# Mutations at an antibody interface with a DUF1637 domain-containing protein

The target was a DUF1637 domain-containing protein from Peptoniphilaceae: MIGYVGSMPGKVFKEKEFTLVKKVLASGEIIENHNHPGFTVLVTIVKGEIKVLLNDEEDRDFEPGKVLKFDGENFISIEAIKDSEFFVTLIKKNE

The starting antibody Fv, numbered sequentially along each chain, was: VH: EVQLVESGGGLVQPGGSLRLSCAASGFTDDDDQVHWVRQAPGKGLEWVGWINLDYGITDYADSVKGRFTISADTSKNTAYLQMNSLRAEDTAVYYCARQEYNRIYWGQGTLVTVSS VL: DIQMTQSPSSLSASVGDRVTITCRASQDVYKYVAWYQQKPGKAPKLLIYSSKKLASGVPSRFSGSGSGTDFTLTISSLQPEDFATYYCQQALHRHLTFGQGTKVEIK

Co-folded model of the target and the binder:
């Protein structure tokens, strides 16, 4: 089959080169501080609005149509300002 | 609730090999990072290496690079430290430590003695 | 590698004393410093993470502060069970590095 469609929360695709995770958060829910060493991380918001902290200092608000990229060595926490849906793409670094 | 049990320590001659195991229980997953840390008698704590369990990505301290290998068997919830070409200075209590979010949980340690 | 320089290397104190231990990182580690207590023959026990957050089950007499490069662990009123060795640790980078330790002894 050419082309695969995934829409369920959790690990949508887990491939050799990348993992893609769908997150669904209710307003006020928090993903606590964590990191992903060895990966480049993309956060793509498709519904709602989220607040992101990088290393507890870089406060950013995201709405649909925006993508965050950061080095996975850094820590991230996320708070849903509204009911939100977003994708986290973990791309394995070449080392 | 999370428990880590190291095993495989013992007495070994210089140049010998030993494999340590770190078995986890009470695991509820999402954070896949395991560190190995050692403490020589009367000394401080020294990081040995680390593994990402999901992809097997590893990193090592310079003092053990090329001699030690970290691996994992996720079906058994177990990480391993293979130690080759052991030297007297590798004598230490070896701890495995599991990182969940920004918190680290330690096992009780297993003693490795490298002596003739 | 990020060097962690801990001070003092040892101190003597009495029950009820206020004890302060400091730690300096060789580069900015933001708030990602943890403090551990270790008694002879035991694994390190987490006291403080993220510079100032108290780990579960740790008495409120323990507190932490600092960000960037300078960090402090404080015991507000020393108790008999607090005589131990204390370590700071940076947790920003996966190559974990530790201070050399501070032995707190009974006076």
């Amino acid at each position: 089959m050419i082309g695969y469609v995934g829409s369920m929360p959790g690990k949508v695709f887990k491939e050799k080169e990348f993992t893609l995770v769908k997150k669904v958060l209710a307003s006020g829910e928090i993903i606590e501080n964590h990191n992903h060493p060895g990966f480049t991380v993309l956060v793509t918001i498709v519904k709602g609005e989220i607040k992101v902290l990088l290393n507890d200092e870089e406060d950013r608000d995201f709405e649909p149509g925006k993508v965050l990229k950061f080095d996975g060595e850094n820590f991230i926490s996320i708070e849903a300002i509204k009911d939100s849906e977003f994708f986290v793409t973990l791309i394995k670094k070449n080392e | 609730e999370v428990q880590l049990v190291e095993s495989g320590g013992g007495l070994v001659q210089p140049g010998g090999s030993l494999r340590l195991s770190c078995a986890a229980s009470g695991f509820t997953d999402d954070d896949d990072q395991v560190h190995w840390v050692r403490q020589a008698p009367g000394k401080g704590l020294e990081w040995v290496g680390w593994i990402n369990l999901d992809y097997g990505i590893t990193d090592y301290a310079d003092s053990v690079k090329g001699r030690f290998t970290i691996s994992a068997d996720t079906s058994k919830n177990t990480a391993y430290l293979q130690m080759n070409s052991l030297r007297a200075e590798d004598t230490a209590v070896y701890y495995c430590a599991r990182q969940e979010y920004n918190r680290i949980y330690w096992g009780q340690g297993t003693l490795v003695t490298v002596s003739s | 590698d990020i060097q962690m320089t801990q001070s003092p290397s040892s101190l003597s104190a009495s029950v009820g004393d206020r004890v302060t231990i400091t730690c300096r990182a060789s580069q900015d580690v933001y708030k990602y410093v943890a403090w551990y207590q270790q008694k002879p023959g035991k694994a390190p026990k987490l006291l403080i993470y993220s510079s100032k957050k108290l780990a579960s089950g740790v008495p409120s007499r323990f507190s932490g502060s600092g960000s960037g490069t300078d960090f402090t662990l404080t015991i507000s009123s020393l108790q008999p069970e607090d005589f131990a060795t204390y370590y700071c640790q940076q947790a920003l980078h996966r190559h974990l590095t530790f201070g050399q330790g501070t032995k707190v002894e009974i006076k």

All structures and changes in binding were computed, and none was measured.

## CDR-L1, CDR-H2 and the salt bridges

In trial 1, heavy-chain p.Arg103Lys with light-chain p.Tyr30Leu/p.Tyr32Leu was predicted to leave a far poorer binder than the starting design, which remained the parent sequence (the best so far). Heavy-chain Arg103 had formed a salt bridge with target Glu32, and both tyrosines had rested on target Asn55, with light-chain Tyr32 also hydrogen bonding to target Asn33 and Asp56. No reliable pose emerged, but since lysine retains the charge, the lost rings were plausible causes.

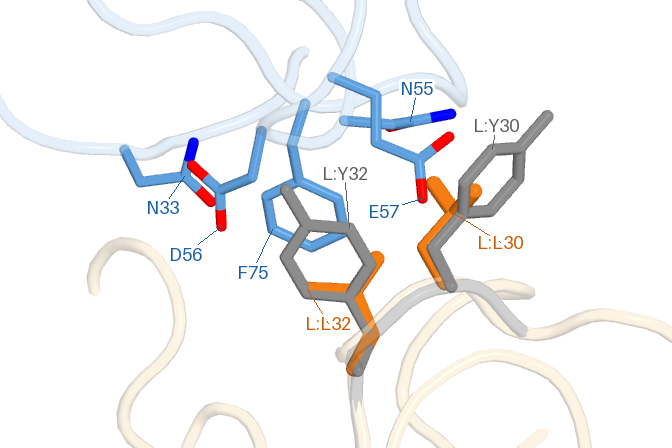
Light-chain p.Tyr30Leu/p.Tyr32Leu is overlaid on the parent pose near target Asn33, Asn55 and Glu57, with old side chains gray, new ones orange and target residues blue. Dashes in these pictures mark polar contacts in a single prediction; the text follows the consensus of the predictions, so the two can differ.

In trial 2, the variant with heavy-chain p.Trp50Leu/p.Tyr55Arg and light-chain p.Arg94Tyr had a far looser predicted hold than the parent sequence and could not be placed with confidence. Heavy-chain Trp50 had covered target Pro37, heavy-chain Tyr55 had lain against target Lys14 and Phe39, and light-chain Arg94 had paired with target Glu73. Losing either aromatic surface or that charge pair could have mattered.

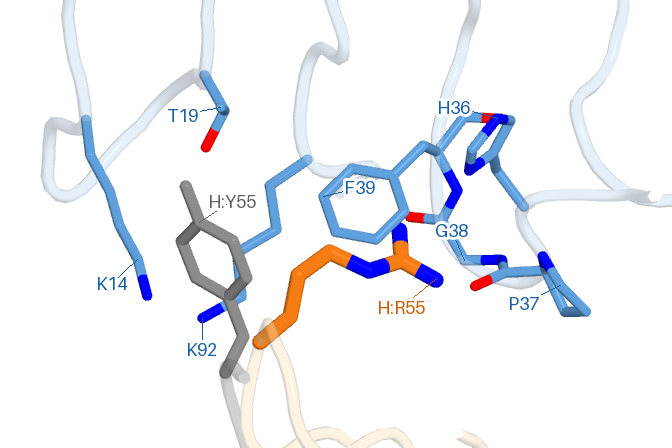
Heavy-chain p.Tyr55Arg is overlaid on the parent pose near target Lys14, Thr19 and Phe39.

Introducing heavy-chain p.Asp54Arg and light-chain p.Arg94Ile in trial 3 lowered predicted binding sharply and left the pose uncertain. Heavy-chain Asp54 had formed salt bridges with target Lys11 and Lys14, which would probably repel arginine. Isoleucine, meanwhile, offered no charge to target Glu73.

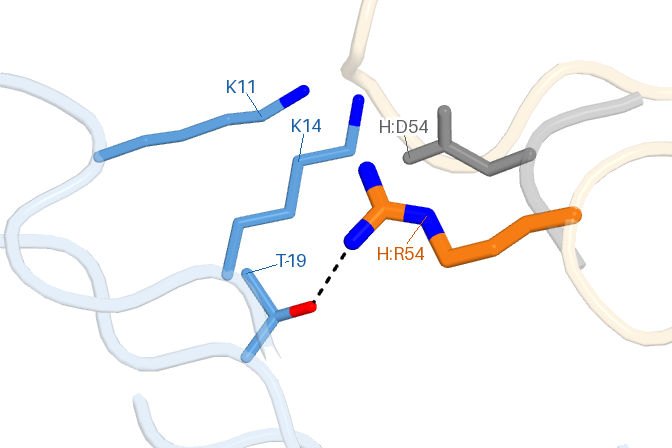
Heavy-chain p.Asp54Arg is shown with target Lys11, Lys14 and Thr19.

In trial 4, heavy-chain p.Asp54Val with light-chain p.Tyr32Val rendered the modelled binder far less sticky. The new contacts were unresolved, but valine could replace neither the charge facing the two target lysines nor the broad ring against target Asn33, Asn55 and Phe75.

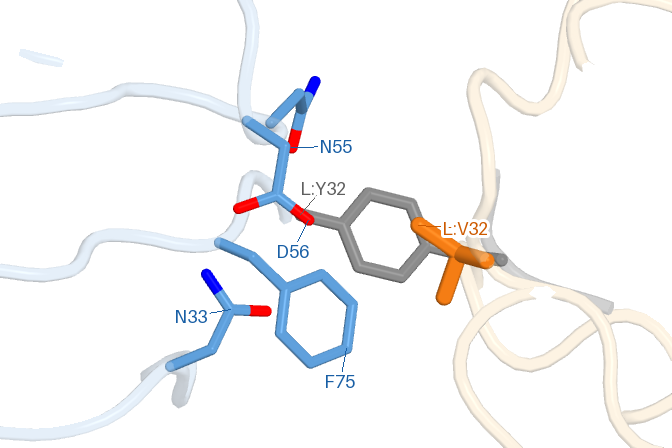
Light-chain p.Tyr32Val is overlaid on the parent pose near target Asn33, Asn55 and Phe75.

In trial 5, heavy-chain p.Tyr55Arg with light-chain p.Tyr30Phe/p.Arg94Gln was predicted to give a much poorer binder, without a dependable pose. A tyrosine that had hydrogen bonded to target Thr19 gave way to a positive charge, perhaps unwelcome near target Lys14, and glutamine could not preserve the salt bridge to target Glu73.

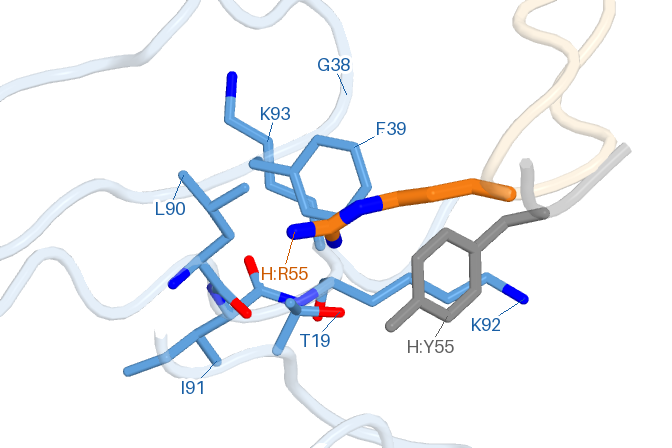
Heavy-chain p.Tyr55Arg is overlaid on the parent pose near target Thr19, Phe39 and Lys92.

## Around target Phe39 and Phe75

In trial 6, the variant with heavy-chain p.Gln99Ser and light-chain p.Leu92Asn/p.Arg94His had a much looser computed hold. Heavy-chain Gln99 had only grazed target Asn35 and Phe75, while light-chain Leu92 had packed against the latter. Histidine is mostly neutral, so weaker attraction to target Glu73 was one possibility, although no trustworthy pose was available to check it.

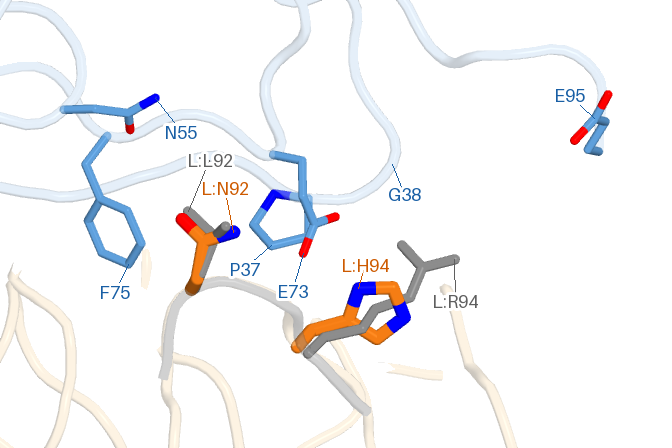
Light-chain p.Leu92Asn/p.Arg94His is shown with target Pro37, Glu73 and Phe75.

Introducing heavy-chain p.Ile57Val and light-chain p.Tyr30His in trial 7 lowered predicted binding, so the starting design remained the parent sequence. The isoleucine had contacted target Phe39 and Lys92, and the tyrosine target Asn55 and Glu57. The smaller replacements may have covered these surfaces less well, but their placement was uncertain.

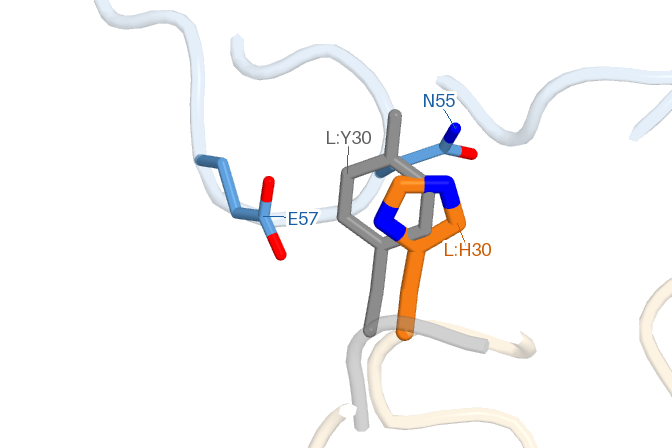
Light-chain p.Tyr30His is shown with target Asn55 and Glu57.

In trial 8, heavy-chain p.Asn52Gln with light-chain p.Leu92Gln made the modelled binder stickier, and both mutations entered the parent sequence. Heavy-chain Gln52, one methylene longer, packed against target Phe39, which asparagine had scarcely reached. Light-chain Gln92 exchanged packing on target Phe75 for glancing contacts with it and its polar neighbours. Light-chain His93 and the backbone of light-chain Arg94 gained contacts with target Glu73, while heavy-chain Tyr55 moved its packing from target Lys14 to Lys16. Either mutation could have supplied the benefit.

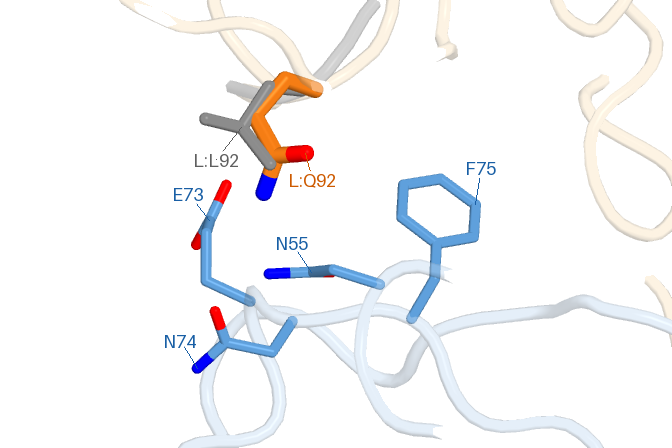
Light-chain p.Leu92Gln is shown with target Asn55, Glu73, Asn74 and Phe75.

## CDR-H3 and CDR-L1 around target Asn33

In trial 9, heavy-chain p.Tyr101Leu/p.Arg103Ser with light-chain p.Tyr30Lys was predicted to leave a far poorer binder than the new parent sequence. Heavy-chain Leu101 lacked the tyrosine's packing on target Glu32 and His34, heavy-chain Ser103 lost the salt bridge to target Glu32, and light-chain Lys30 only brushed target Asn55 and Glu57. A new salt bridge from light-chain Lys31 to target Asp56 apparently could not compensate.

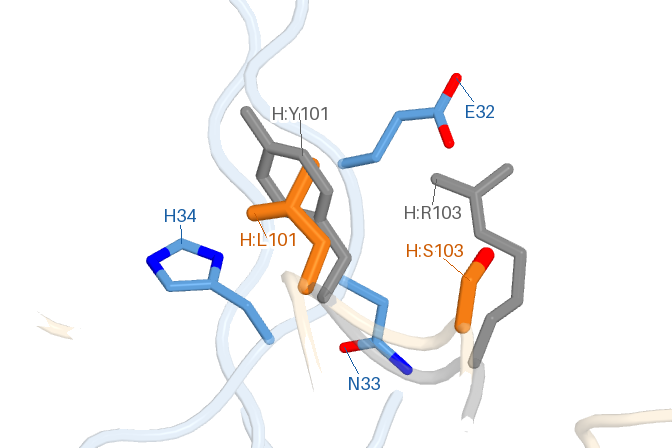
Heavy-chain p.Tyr101Leu/p.Arg103Ser is shown with target Glu32, Asn33 and His34.

In trial 10, the light-chain p.Tyr32Trp/p.Gln92Asp variant's predicted hold was far looser. The pose shifted, and tryptophan lay against target Glu32, Asn33 and Ser77, abandoning target Asn55 and Phe75. The aspartate hydrogen bonded to target Asn33 but sat near the like charge of target Asp56, and heavy-chain Gln33 lost target Asn35 and Pro37. Bulk, repulsion or both may have displaced the antibody.

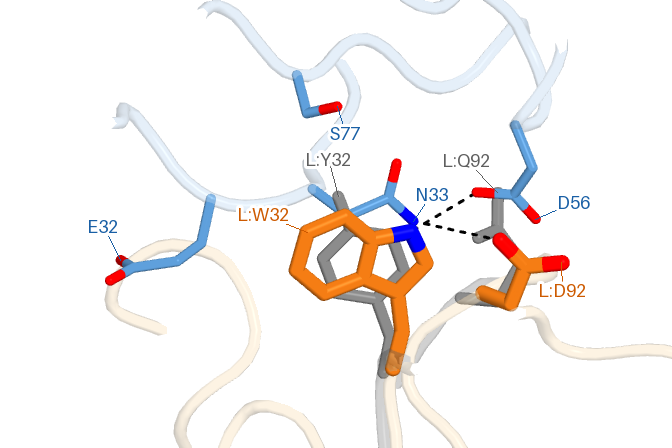
Light-chain p.Tyr32Trp/p.Gln92Asp is shown near target Glu32, Asn33, Asp56 and Ser77, with the parent overlaid on the variant's pose.

Introducing light-chain p.Tyr30Arg/p.Ala91Ile in trial 11 raised predicted binding, and both mutations were carried forward. Arginine kept the packing on target Asn55 but not on target Glu57, isoleucine skimmed target Phe75 as alanine had, and light-chain His93 lost its packing on target Glu73. These contacts did not explain the gain, although arginine may have suited the acidic surroundings.

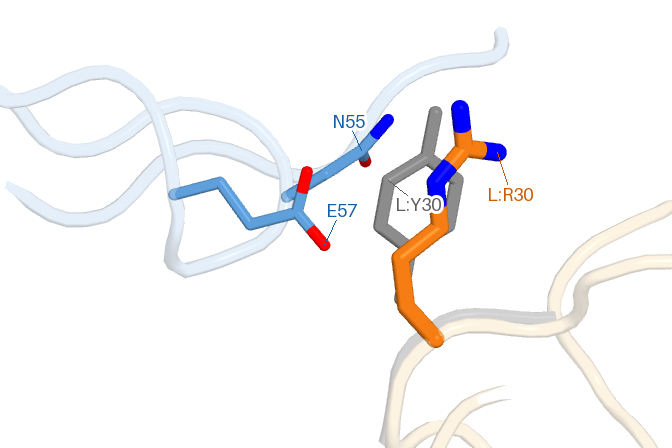
Light-chain p.Tyr30Arg is shown with target Asn55 and Glu57.

In trial 12, heavy-chain p.Tyr101Ser with light-chain p.Tyr32Leu rendered the modelled binder much less sticky. Serine traded packing on target Glu32 and His34 for a hydrogen bond to the target Asn33 backbone, while leucine retained only target Phe75. Heavy-chain Gln99, Asn102 and Arg103 also lost contacts, suggesting that one or both rings had helped seat CDR-H3.

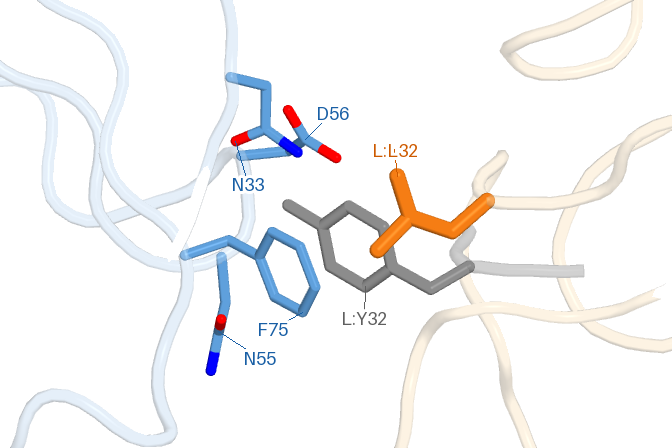
Light-chain p.Tyr32Leu is shown with target Asn33, Asn55, Asp56 and Phe75.

In trial 13, heavy-chain p.Leu53Pro/p.Asn102Asp was predicted to give a poorer binder. Heavy-chain position 53 made no lasting contact before or after, and aspartate kept asparagine's backbone hydrogen bond to target Asn33 and its packing on target Phe75. The contacts thus left the decline unexplained; strain in CDR-H2 or the added negative charge might have contributed.

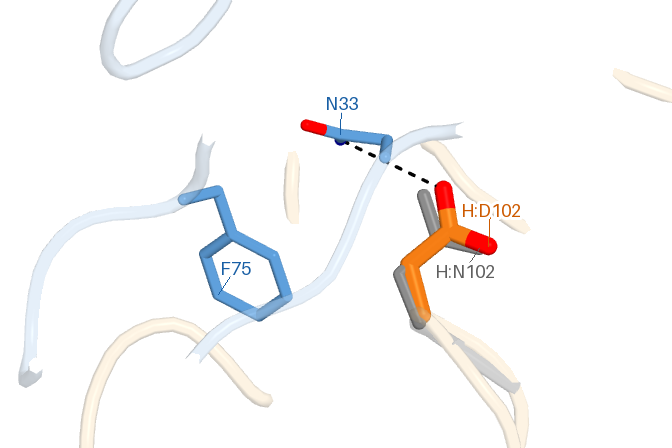
Heavy-chain p.Asn102Asp is shown with target Asn33 and Phe75.

In trial 14, the light-chain p.Lys31Arg/p.Tyr32Phe/p.His95Arg variant had a firmer predicted hold and became the parent sequence. Phenylalanine gave up the hydrogen bonds to target Asn33 and Asp56 but still packed against target Asn33, Asn55 and Phe75, suggesting that the ring mattered more than the hydroxyl. Light-chain Arg31 now just reached target Asp56, while light-chain position 95 still made no stable contact. Light-chain Arg30 gained a salt bridge to target Glu57, and light-chain His93 regained target Glu73. No single mutation could be credited.

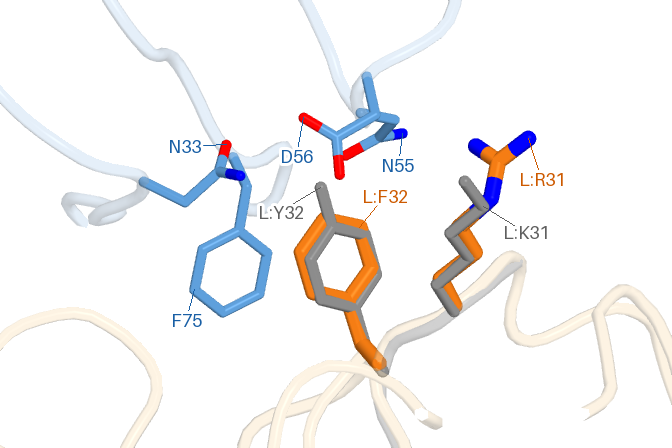
Light-chain p.Lys31Arg/p.Tyr32Phe is shown with target Asn33, Asn55, Asp56 and Phe75.

## Heavy-chain contacts with the target backbone

Introducing heavy-chain p.Tyr55Phe and light-chain p.Phe32Ala in trial 15 greatly lowered predicted binding and gave no reliable pose. Heavy-chain Tyr55 had hydrogen bonded to the backbone of target Glu15, Phe18 and Thr19, so its hydroxyl may have mattered. However, removing the light-chain ring from target Asn33, Asn55 and Phe75 could also have accounted for the result.

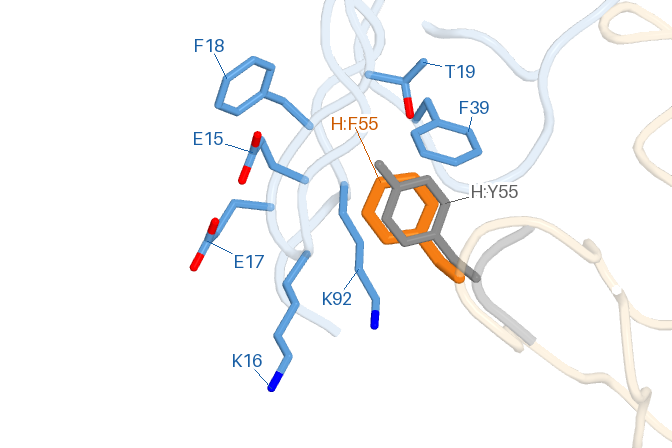
Heavy-chain p.Tyr55Phe is shown with target Glu15, Phe18, Thr19 and Phe39.

In trial 16, heavy-chain p.Gln33His/p.Tyr101Asn made the modelled binder far less sticky. The glutamine had hydrogen bonded to both the backbone and side chain of target Asn35, and the tyrosine had spanned target Glu32 to His34. The pose was unresolved, but a stiffer histidine and a smaller asparagine probably could not reproduce these contacts.

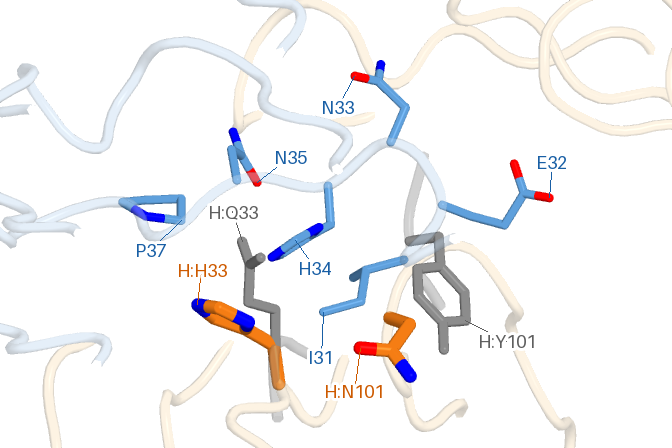
Heavy-chain p.Gln33His/p.Tyr101Asn is shown with target Glu32, His34, Asn35 and Pro37.

In trial 17, heavy-chain p.Asn102Asp/p.Arg103Gly was predicted to leave a much poorer binder, again without a dependable pose. Glycine removed the partner of target Glu32, while aspartate added negative charge at a position facing target Asn33 and Phe75. A more acidic, more flexible CDR-H3 probably suited this surface poorly.

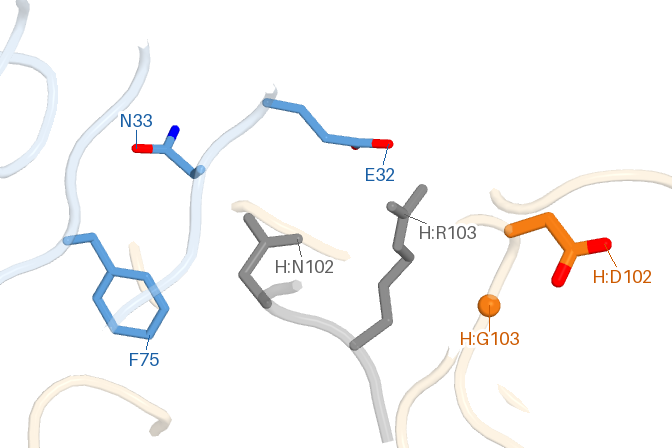
Heavy-chain p.Asn102Asp/p.Arg103Gly is overlaid on the parent pose near target Glu32, Asn33 and Phe75.

In trial 18, the heavy-chain p.Ile57Val/p.Tyr101Gly/p.Asn102Leu variant's computed hold was looser. Valine lost the close packing on target Gly38, Phe39 and Lys92, and glycine only grazed the stretch that tyrosine had covered. Leucine packed against target Asn33 and Phe75 without the backbone hydrogen bond, perhaps offsetting part of the loss.

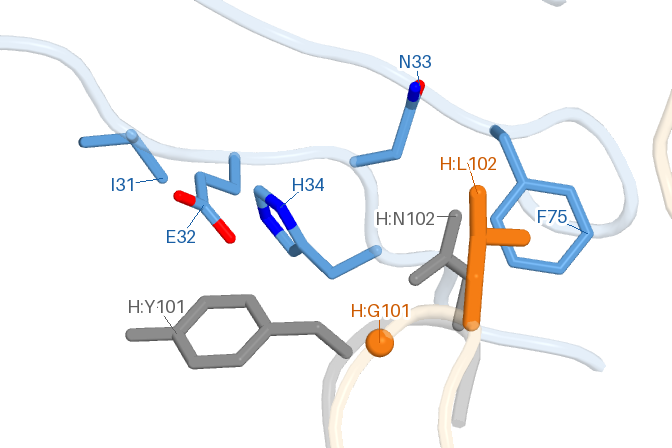
Heavy-chain p.Tyr101Gly/p.Asn102Leu is shown with target Glu32, Asn33, His34 and Phe75.

## The whole interface

The best design came from trial 14 and carried heavy-chain p.Asn52Gln and light-chain p.Tyr30Arg/p.Lys31Arg/p.Tyr32Phe/p.Ala91Ile/p.Leu92Gln/p.His95Arg. It was predicted to bind far better than the starting design, through a confidently modelled interface.

Its sequence was: VH: EVQLVESGGGLVQPGGSLRLSCAASGFTDDDDQVHWVRQAPGKGLEWVGWIQLDYGITDYADSVKGRFTISADTSKNTAYLQMNSLRAEDTAVYYCARQEYNRIYWGQGTLVTVSS VL: DIQMTQSPSSLSASVGDRVTITCRASQDVRRFVAWYQQKPGKAPKLLIYSSKKLASGVPSRFSGSGSGTDFTLTISSLQPEDFATYYCQQIQHRRLTFGQGTKVEIK

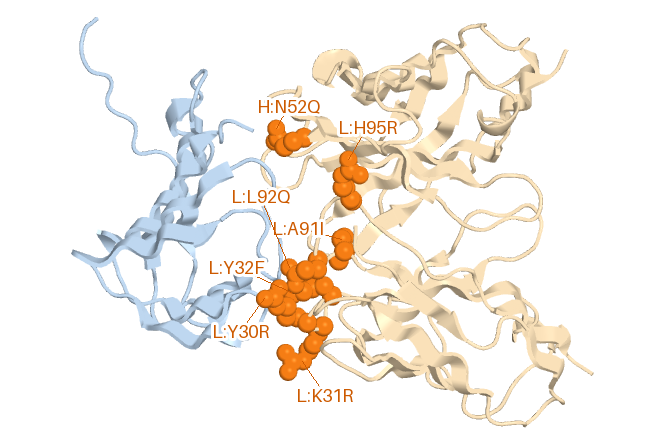
The final complex is shown with the target pale blue, the binder pale orange and side chains differing from the start as orange spheres.

The predictions favored complementary charges: heavy-chain Asp54 against target Lys11 and Lys14, and arginines at heavy-chain 103, light-chain 30 and light-chain 94 against target Glu32, Glu57 and Glu73, respectively. They also favored aromatic rings, with heavy-chain Trp50 on target Pro37, heavy-chain Tyr55 on target Phe39, heavy-chain Tyr101 along target Glu32 to His34, and phenylalanine or tyrosine at light-chain 32 on target Phe75. Heavy-chain Gln33, Gln99 and Asn102 supplied hydrogen bonds to target Asn35 or Asn33, while heavy-chain Gln52 and Ile57 and light-chain Ile91 added packing on the two target phenylalanines.

Because mutations always came in groups, each preference remained an inference. Together, the predictions argued against removing the salt bridges, replacing those four rings with nonaromatic residues, enlarging light-chain 32 to tryptophan, or placing aspartate at light-chain 92 or heavy-chain 102.